User: The target is a bacterial GYD family protein: MFRYLTLIQFTDQGARNVDNSLQRASDFGKSVSDAGGKLVSQVWTVGQYDGCVVFETPDEATGSALLVKLAKDGNVRTQTMRCYDNEEFADILKVVS

The starting antibody Fv is: VH: QVQLVQSGAEVKKPGASVKVSCKASGYTLDWYLFHWVRQAPGQGLEWMGRIIVDLNLTKYAPRLQDRVTMTRDTSTSTVYMELSSLRSEDTAVYYCAREDYDYDDKGNYWGQGTTVTVSS VL: DVVMTQSPLSLPVTLGQPASISCKSSQSLLFNGIFTFLNWFQQRPGQSPRRLIYELSKRDSGVPDRFSGSGSGTDFTLKISRVEAEDVGVYYCMQSDHPIRTFGQGTRLEIK

Here is the predicted structure of the unmutated complex.
Amino acid sequence: MFRYLTLIQFTDQGARNVDNSLQRASDFGKSVSDAGGKLVSQVWTVGQYDGCVVFETPDEATGSALLVKLAKDGNVRTQTMRCYDNEEFADILKVVS
Amino acid sequence: QVQLVQSGAEVKKPGASVKVSCKASGYTLDWYLFHWVRQAPGQGLEWMGRIIVDLNLTKYAPRLQDRVTMTRDTSTSTVYMELSSLRSEDTAVYYCAREDYDYDDKGNYWGQGTTVTVSS
Amino acid sequence: DVVMTQSPLSLPVTLGQPASISCKSSQSLLFNGIFTFLNWFQQRPGQSPRRLIYELSKRDSGVPDRFSGSGSGTDFTLKISRVEAEDVGVYYCMQSDHPIRTFGQGTRLEIK
């Protein structure tokens, strides 16, 4: 499974339609699950960002498709980081050593 | 307006296969789940499986997974369900249905149903 | 599989009176502590099924407000505040919490 951390900001449209934010989060979480992934964490935040999700997918193409779908309606912009656990990062270090 | 139009009724013998089509009218570029649900005469609804069209990703009911295959043809906006090794208990009306994740497009989209009769 | 159990299986109702249909799941339908993916469908005689309620209590477009869904955990209820002649049919709960969907057995609503 490929794990992603995604920071979310509302667009102007998303902020005006913030009442739909719970439904949008519900739809995203379900789409991750149906795609064979796992929604690990989902929160709303205060500050520079308006939300954060951590999710996993079976491959990178699925992760990218979910993120494109999330952004498609113009309610959010996303910034996504690929996550590595301790074992995965140890393997990365072997490549560079 | 989205409509789902299914292929016509089929009569099959035990041991044969059937392939039912479901054509979506309108624009279907997006991430949609297409479900197949069947209903034997006088019985309730049985979920058979679904396909995520954009990913070509299927999930089947465990009871049917050895006999069912779901596919799609994006060029014709059509999804297919094929059930093999037919038995008399497979006699049913077979429905396709579209599930949407978009808030503004949470419509109820079901095909008209396709009657499949399995008899010797 | 998540087993969905409906009661009653047959529900005769007088026109204009309320109706209530129960659905129980074999496990919680609460997704990530926040969402409840429980749906209600109506199938009128001779017709394809139609979704009435999604996510526990949200009505689909065009569904009259006399239909309401409620519940928590594993116990769910569909209510019709005043039954009309057009409400005759079979009602199914369905869980979409798990990628493998499952329906209840159905409740046949009839006007007596």

Where is the site?

Advisor: It is mostly helical, centering on target S26, D27, K30 and D34, with L66, K69 and K72 alongside and strand residues L39 and Q42 at the edge. Antibody residues carry HC (heavy chain) or LC (light chain), unprefixed residues are the target's, and numbering is sequential along each chain. All structures and outcomes here are computed predictions, not measurements.

User: The first trial is LC N32->L + LC F35->Y + LC E55->N. Is this variant predicted to hold the target more tightly?

Advisor: Initially, LC N32 rests against L39, LC F35 against S26, and LC E55 hydrogen-bonds to Q23 near the like-charged D27. The predicted grip loosens. The variant cannot be placed reliably, so contacts offer no explanation. The parent sequence, meaning the best design so far, stays unchanged; only improvements carry forward.

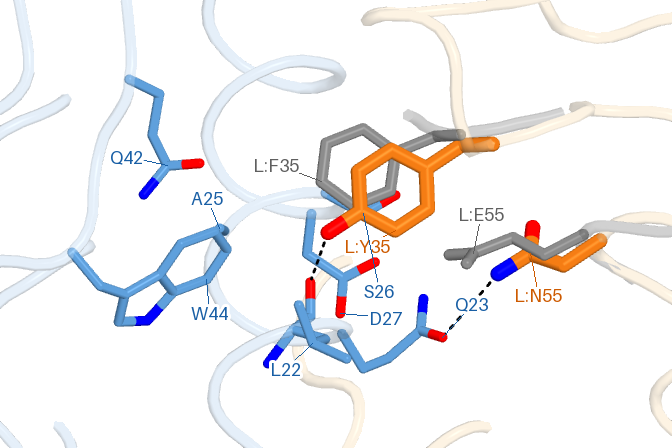
LC F35->Y + LC E55->N near Q23, S26 and D27, with old side chains gray, new ones orange and target residues blue. Throughout, dashed lines are the polar contacts of just the one model drawn; only those that persist from model to model count as bonds in the text.

User: Compare HC D102->I with the parent sequence: which has the tighter predicted binding?

Advisor: HC D102 forms a salt bridge with K69 but sits near negative D73. The two designs look equivalent in prediction. Isoleucine only grazes D27 and D73, and HC E99 loses its bridge to K30. Lost attraction and relieved repulsion may roughly cancel.

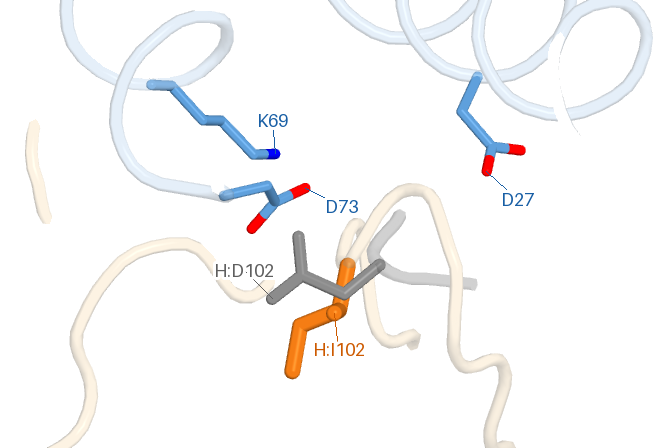
HC D102->I near D27, K69 and D73.

User: Does computed binding get worse or better with HC L55->A + HC L57->F + LC S96->K?

Advisor: HC L55 skims A35, T62 and A65, HC L57 leans on A35, and LC S96 hydrogen-bonds to K30. Predicted binding gets far worse, and no dependable arrangement emerges. Lysine beside K30 could be repelled, but no mutation is isolated.

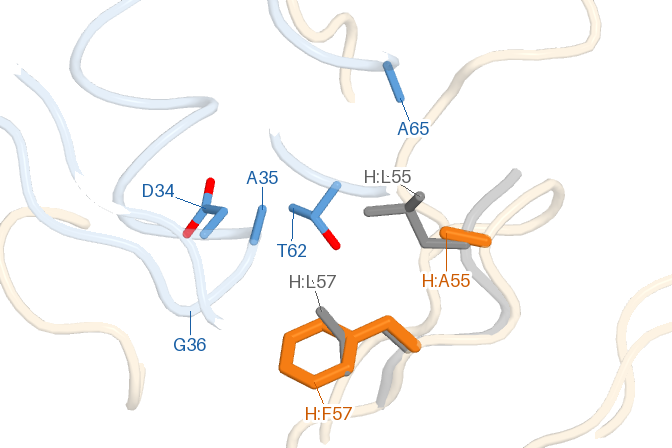
HC L55->A + HC L57->F, overlaid on the parent's pose near A35 and T62.

User: Is HC W31->F + HC Y32->E expected to hold on more tightly?

Advisor: HC W31 lies against A35, L66 and K69, while HC Y32 has no lasting contact. The modelled grip stays similar. Phenylalanine keeps L66 and K69, glutamate remains unengaged, and HC D102 loses its K69 bridge. A smaller ring apparently suffices here.

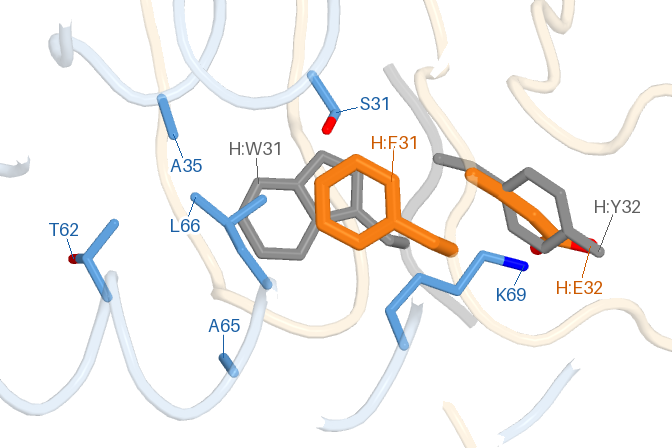
HC W31->F + HC Y32->E near A35, L66 and K69.

User: Which is predicted to bind more tightly, HC Y103->F + LC F35->I or the parent sequence?

Advisor: HC Y103 contacts N20 and Q23, and LC F35 contacts S26. The variant is predicted to bind more tightly and becomes the parent sequence. HC F103 only brushes Q23, R24 and D27, but LC I35 fits against Q23 and S26, and LC I34 reaches L22. K30 now bonds to the backbones of LC S96 and LC D97, leaving the LC S96 side chain and HC E99; the HC D102 bridge also goes. Better seating of the light-chain loop may explain the gain, though neither mutation is isolated.

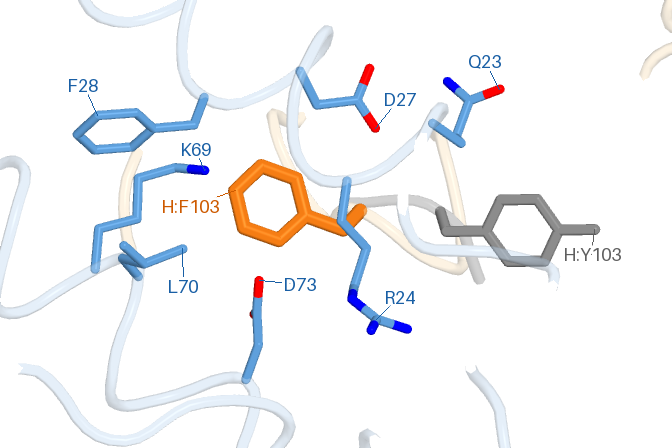
HC Y103->F near Q23, R24 and D27.

User: Is modelled binding worse or better with HC F103->V + HC K106->R + LC F31->Y?

Advisor: HC F103 has those glancing contacts, HC K106 pairs with D27, and LC F31 covers G29 and K30. Binding is expected to worsen. Valine meets Q23, R24 and D27, and arginine keeps the salt bridge, but tyrosine retains only G29. Its loop also loses contacts with L22, Q23 and Q42, a plausible cost.

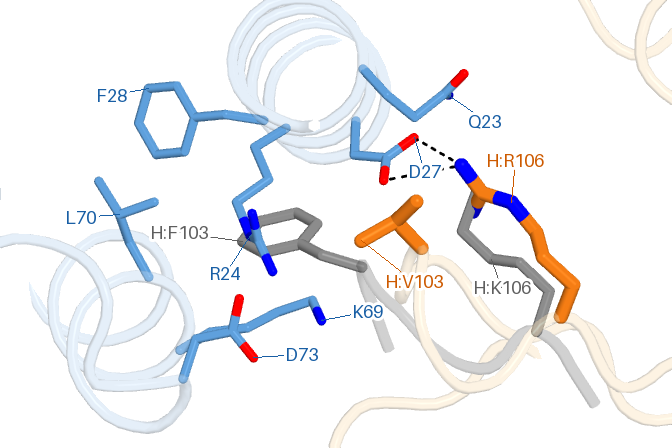
HC F103->V + HC K106->R near Q23, R24 and D27.

User: Does LC R101->H tighten the predicted hold?

Advisor: LC R101 forms a salt bridge with D34, close to positive K30. The computed grip loosens. Histidine makes no stable contact, and LC D97 loses its backbone bond to K30. Reaching D34 with a long, positive side chain seems worth the nearby repulsion.

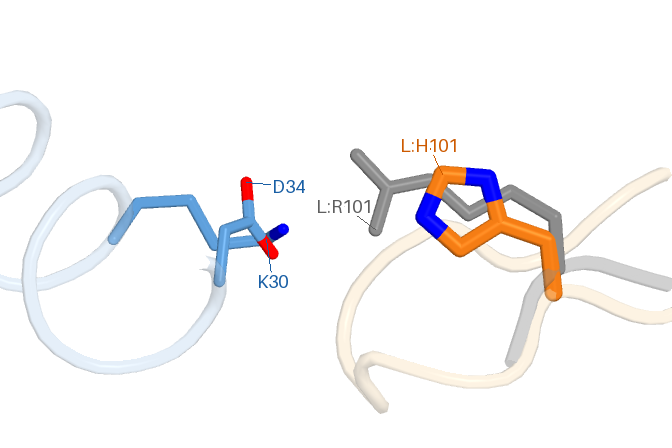
LC R101->H near K30 and D34.

User: Compare HC L55->Y + LC N32->T with the parent sequence: which is expected to hold tighter?

Advisor: HC L55 rests on T62, while LC N32 touches L39 and hydrogen-bonds to Q42. The prediction favors the parent sequence. Tyrosine shifts to A65, and threonine scarcely reaches L39 and misses Q42. Either change could be responsible.

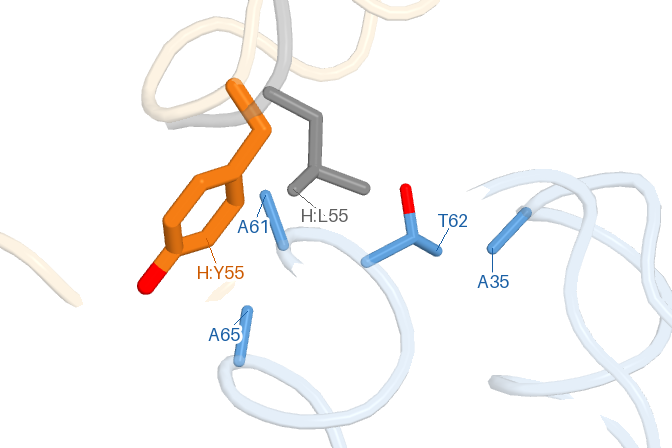
HC L55->Y near T62 and A65.

User: Can you tell me whether LC I34->S makes computed binding worse or better?

Advisor: LC I34 nestles against L22 and S26. Predicted binding is worse. Serine hydrogen-bonds to S26 but gives up L22, and LC N32 loses its Q42 bond. The new polar contact apparently cannot replace hydrophobic packing.

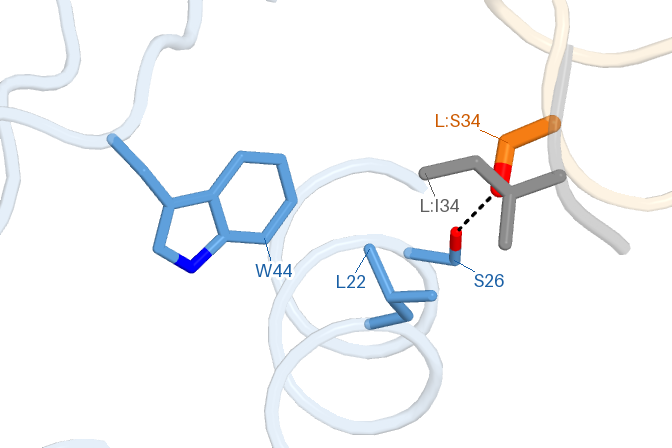
LC I34->S near L22, S26 and W44.

User: Is the HC F103->N variant predicted to grip more tightly?

Advisor: HC F103 lightly touches Q23, R24 and D27. The expected grip stays similar. Asparagine grazes those three and D73, while HC L55 loses T62. The phenyl ring probably contributes little.

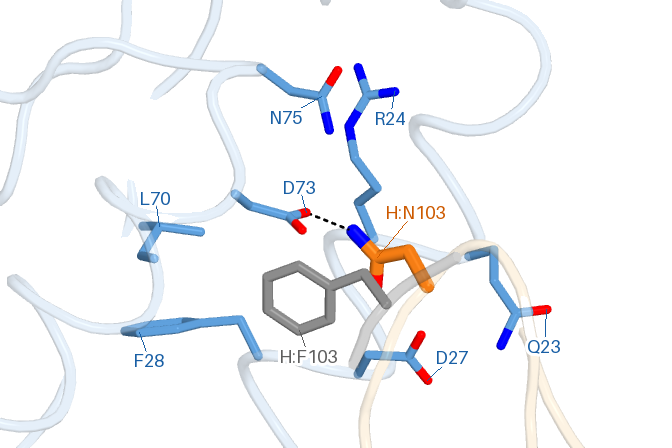
HC F103->N near Q23, R24, D27 and D73.

User: Between LC F31->Y + LC D97->E and the parent sequence, which is expected to bind more tightly?

Advisor: LC F31 lies over G29 and K30, and the LC D97 backbone bonds to K30. The parent sequence has the tighter modelled hold. Tyrosine contacts S26 and G29, bonding to the G29 backbone, while glutamate merely skims K30 and S33. Reduced contact with K30 may matter, as may LC N32 losing its Q42 bond.

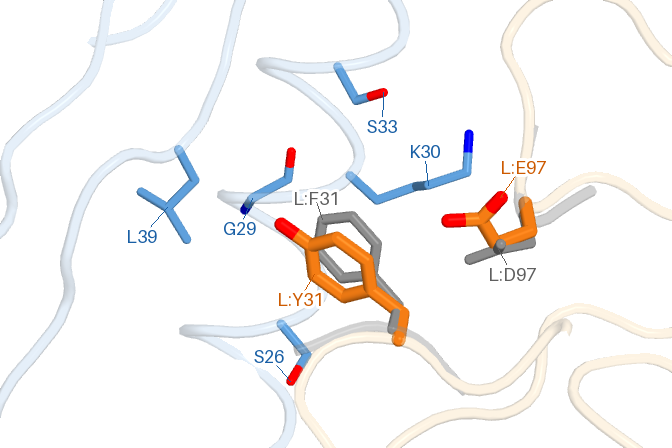
LC F31->Y + LC D97->E near G29, K30 and S33.

User: Does modelled binding worsen or improve with HC V53->I + HC F103->Y + LC D97->A?

Advisor: HC V53 has no persistent contact, HC F103 brushes Q23, R24 and D27, and LC D97 has its backbone bond to K30. Predicted binding improves, and all three enter the parent sequence. The restored tyrosine settles against N20 and R24 and hydrogen-bonds to N75. Neither other new residue engages the target, and LC N32 loses its Q42 bond. Tyrosine offers a plausible explanation, but the three effects cannot be separated.

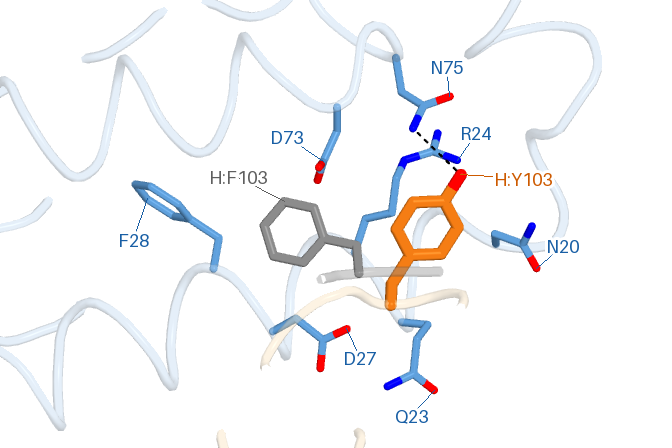
HC F103->Y near N20, R24 and N75.

User: Is LC F37->Y expected to hold the target more tightly?

Advisor: LC F37 presses against K30. The predicted hold tightens, making this the parent sequence. Tyrosine keeps that contact and adds hydrogen bonds to the backbones and side chains of S26 and D27, while HC Y101 gains packing against K30. The ring probably places the added hydroxyl just where this polar helix offers partners.

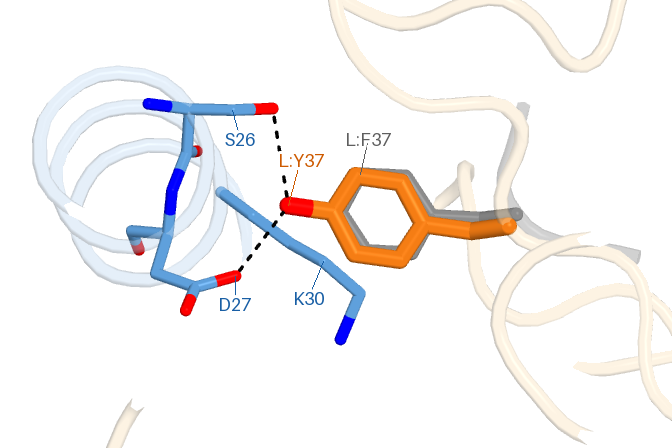
LC F37->Y near S26, D27 and K30.

User: Which has the tighter predicted binding, the parent sequence or HC Y101->D + HC K106->H + LC P99->Q?

Advisor: HC Y101 spans K30, S31 and D34, hydrogen-bonding to D34; HC K106 bridges to D27; LC P99 grazes S33 and D34. The parent sequence is computed to bind more tightly. Aspartate bonds to S31 and pairs with K69, histidine hydrogen-bonds to D27, and glutamine meets D34. These seemingly cannot replace the aromatic packing, the D27 salt bridge and a lost bond from LC Y37 to the D27 backbone.

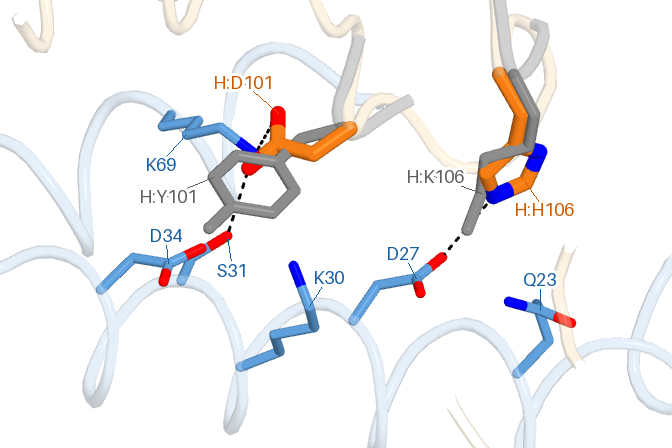
HC Y101->D + HC K106->H near D27, S31, D34 and K69.

User: Is computed binding worse or better with LC Y37->F + LC S96->R?

Advisor: LC Y37 bonds to S26 and D27 and touches K30, which the LC S96 backbone also holds. Binding is predicted to be far worse. Both positions keep their K30 contacts, but the hydroxyl's bonds vanish, HC E99 and HC Y101 lose K30, and LC I34 loses S26. Beyond the missing hydroxyl, arginine may crowd or repel K30.

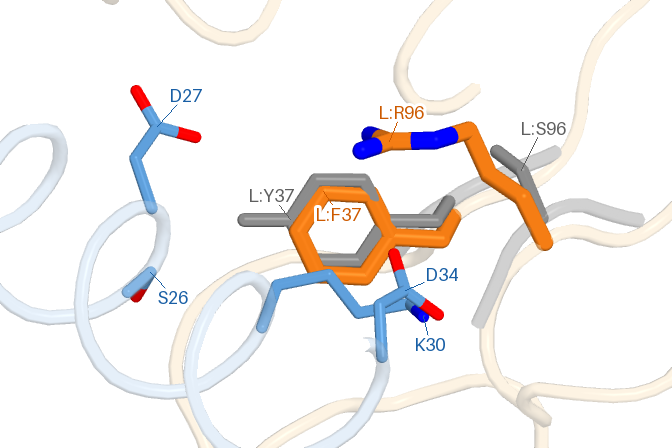
LC Y37->F + LC S96->R near S26, D27 and K30.

User: Is HC L33->Y predicted to hold on more tightly?

Advisor: HC L33 only just reaches D34. The modelled grip stays similar. Tyrosine lies against D34 and hydrogen-bonds to it, but HC Y101 loses those same contacts, and HC Y103 trades N20 for D27, F28 and L70. This looks like an exchange with no net gain.

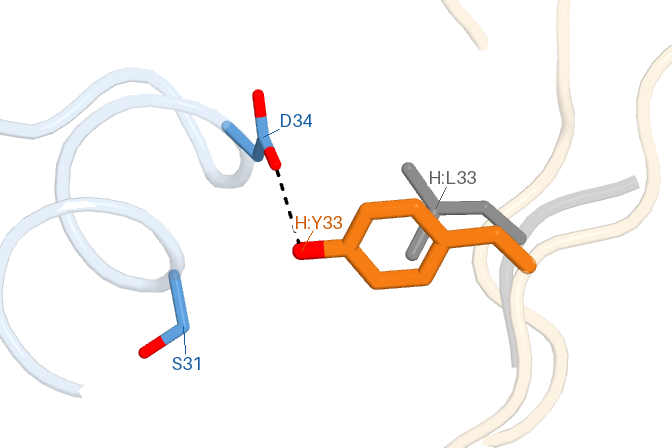
HC L33->Y near S31 and D34.

User: Which design is best overall?

Advisor: It carries HC V53->I + LC F35->I + LC F37->Y + LC D97->A, with HC Y103 back as it began. Its predicted binding is far better than the start's, and its interface is modelled with confidence.

Its sequence is: VH: QVQLVQSGAEVKKPGASVKVSCKASGYTLDWYLFHWVRQAPGQGLEWMGRIIIDLNLTKYAPRLQDRVTMTRDTSTSTVYMELSSLRSEDTAVYYCAREDYDYDDKGNYWGQGTTVTVSS VL: DVVMTQSPLSLPVTLGQPASISCKSSQSLLFNGIITYLNWFQQRPGQSPRRLIYELSKRDSGVPDRFSGSGSGTDFTLKISRVEAEDVGVYYCMQSAHPIRTFGQGTRLEIK

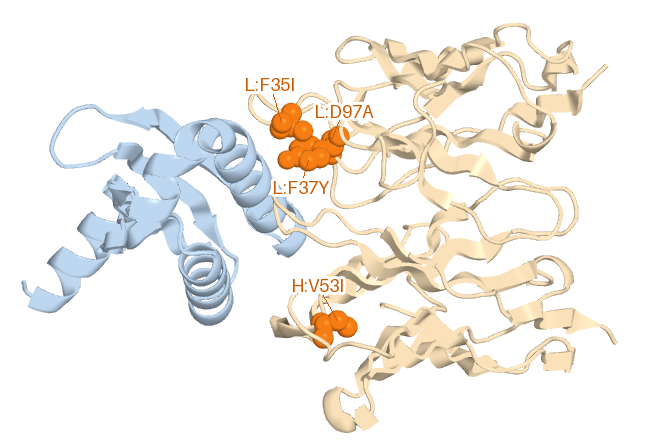
The final complex, with the target pale blue, the binder pale orange and side chains differing from the start as orange spheres.

User: What does this target want from a binder?

Advisor: The predictions favor surrounding K30 with the aromatic rings of LC F31, LC Y37 and HC Y101. The LC Y37 hydroxyl, reaching S26 and D27, is the clearest single gain. Opposite charges line that helix: HC K106 for D27, HC E99 for K30 and LC R101 for D34. At the edges, the favored design has hydrophobic LC I34 and LC I35 near L22 and S26, HC Y103 bonding to N75, an aromatic ring at HC position 31 against L66 and K69, and HC D30 paired with K72.

The predictions disfavor serine at LC position 34 and histidine at LC position 101. Long positive side chains at LC position 96 and tyrosine at LC position 31 also look risky, though these appear only alongside other mutations. New contacts seem to offer little when they displace existing ones.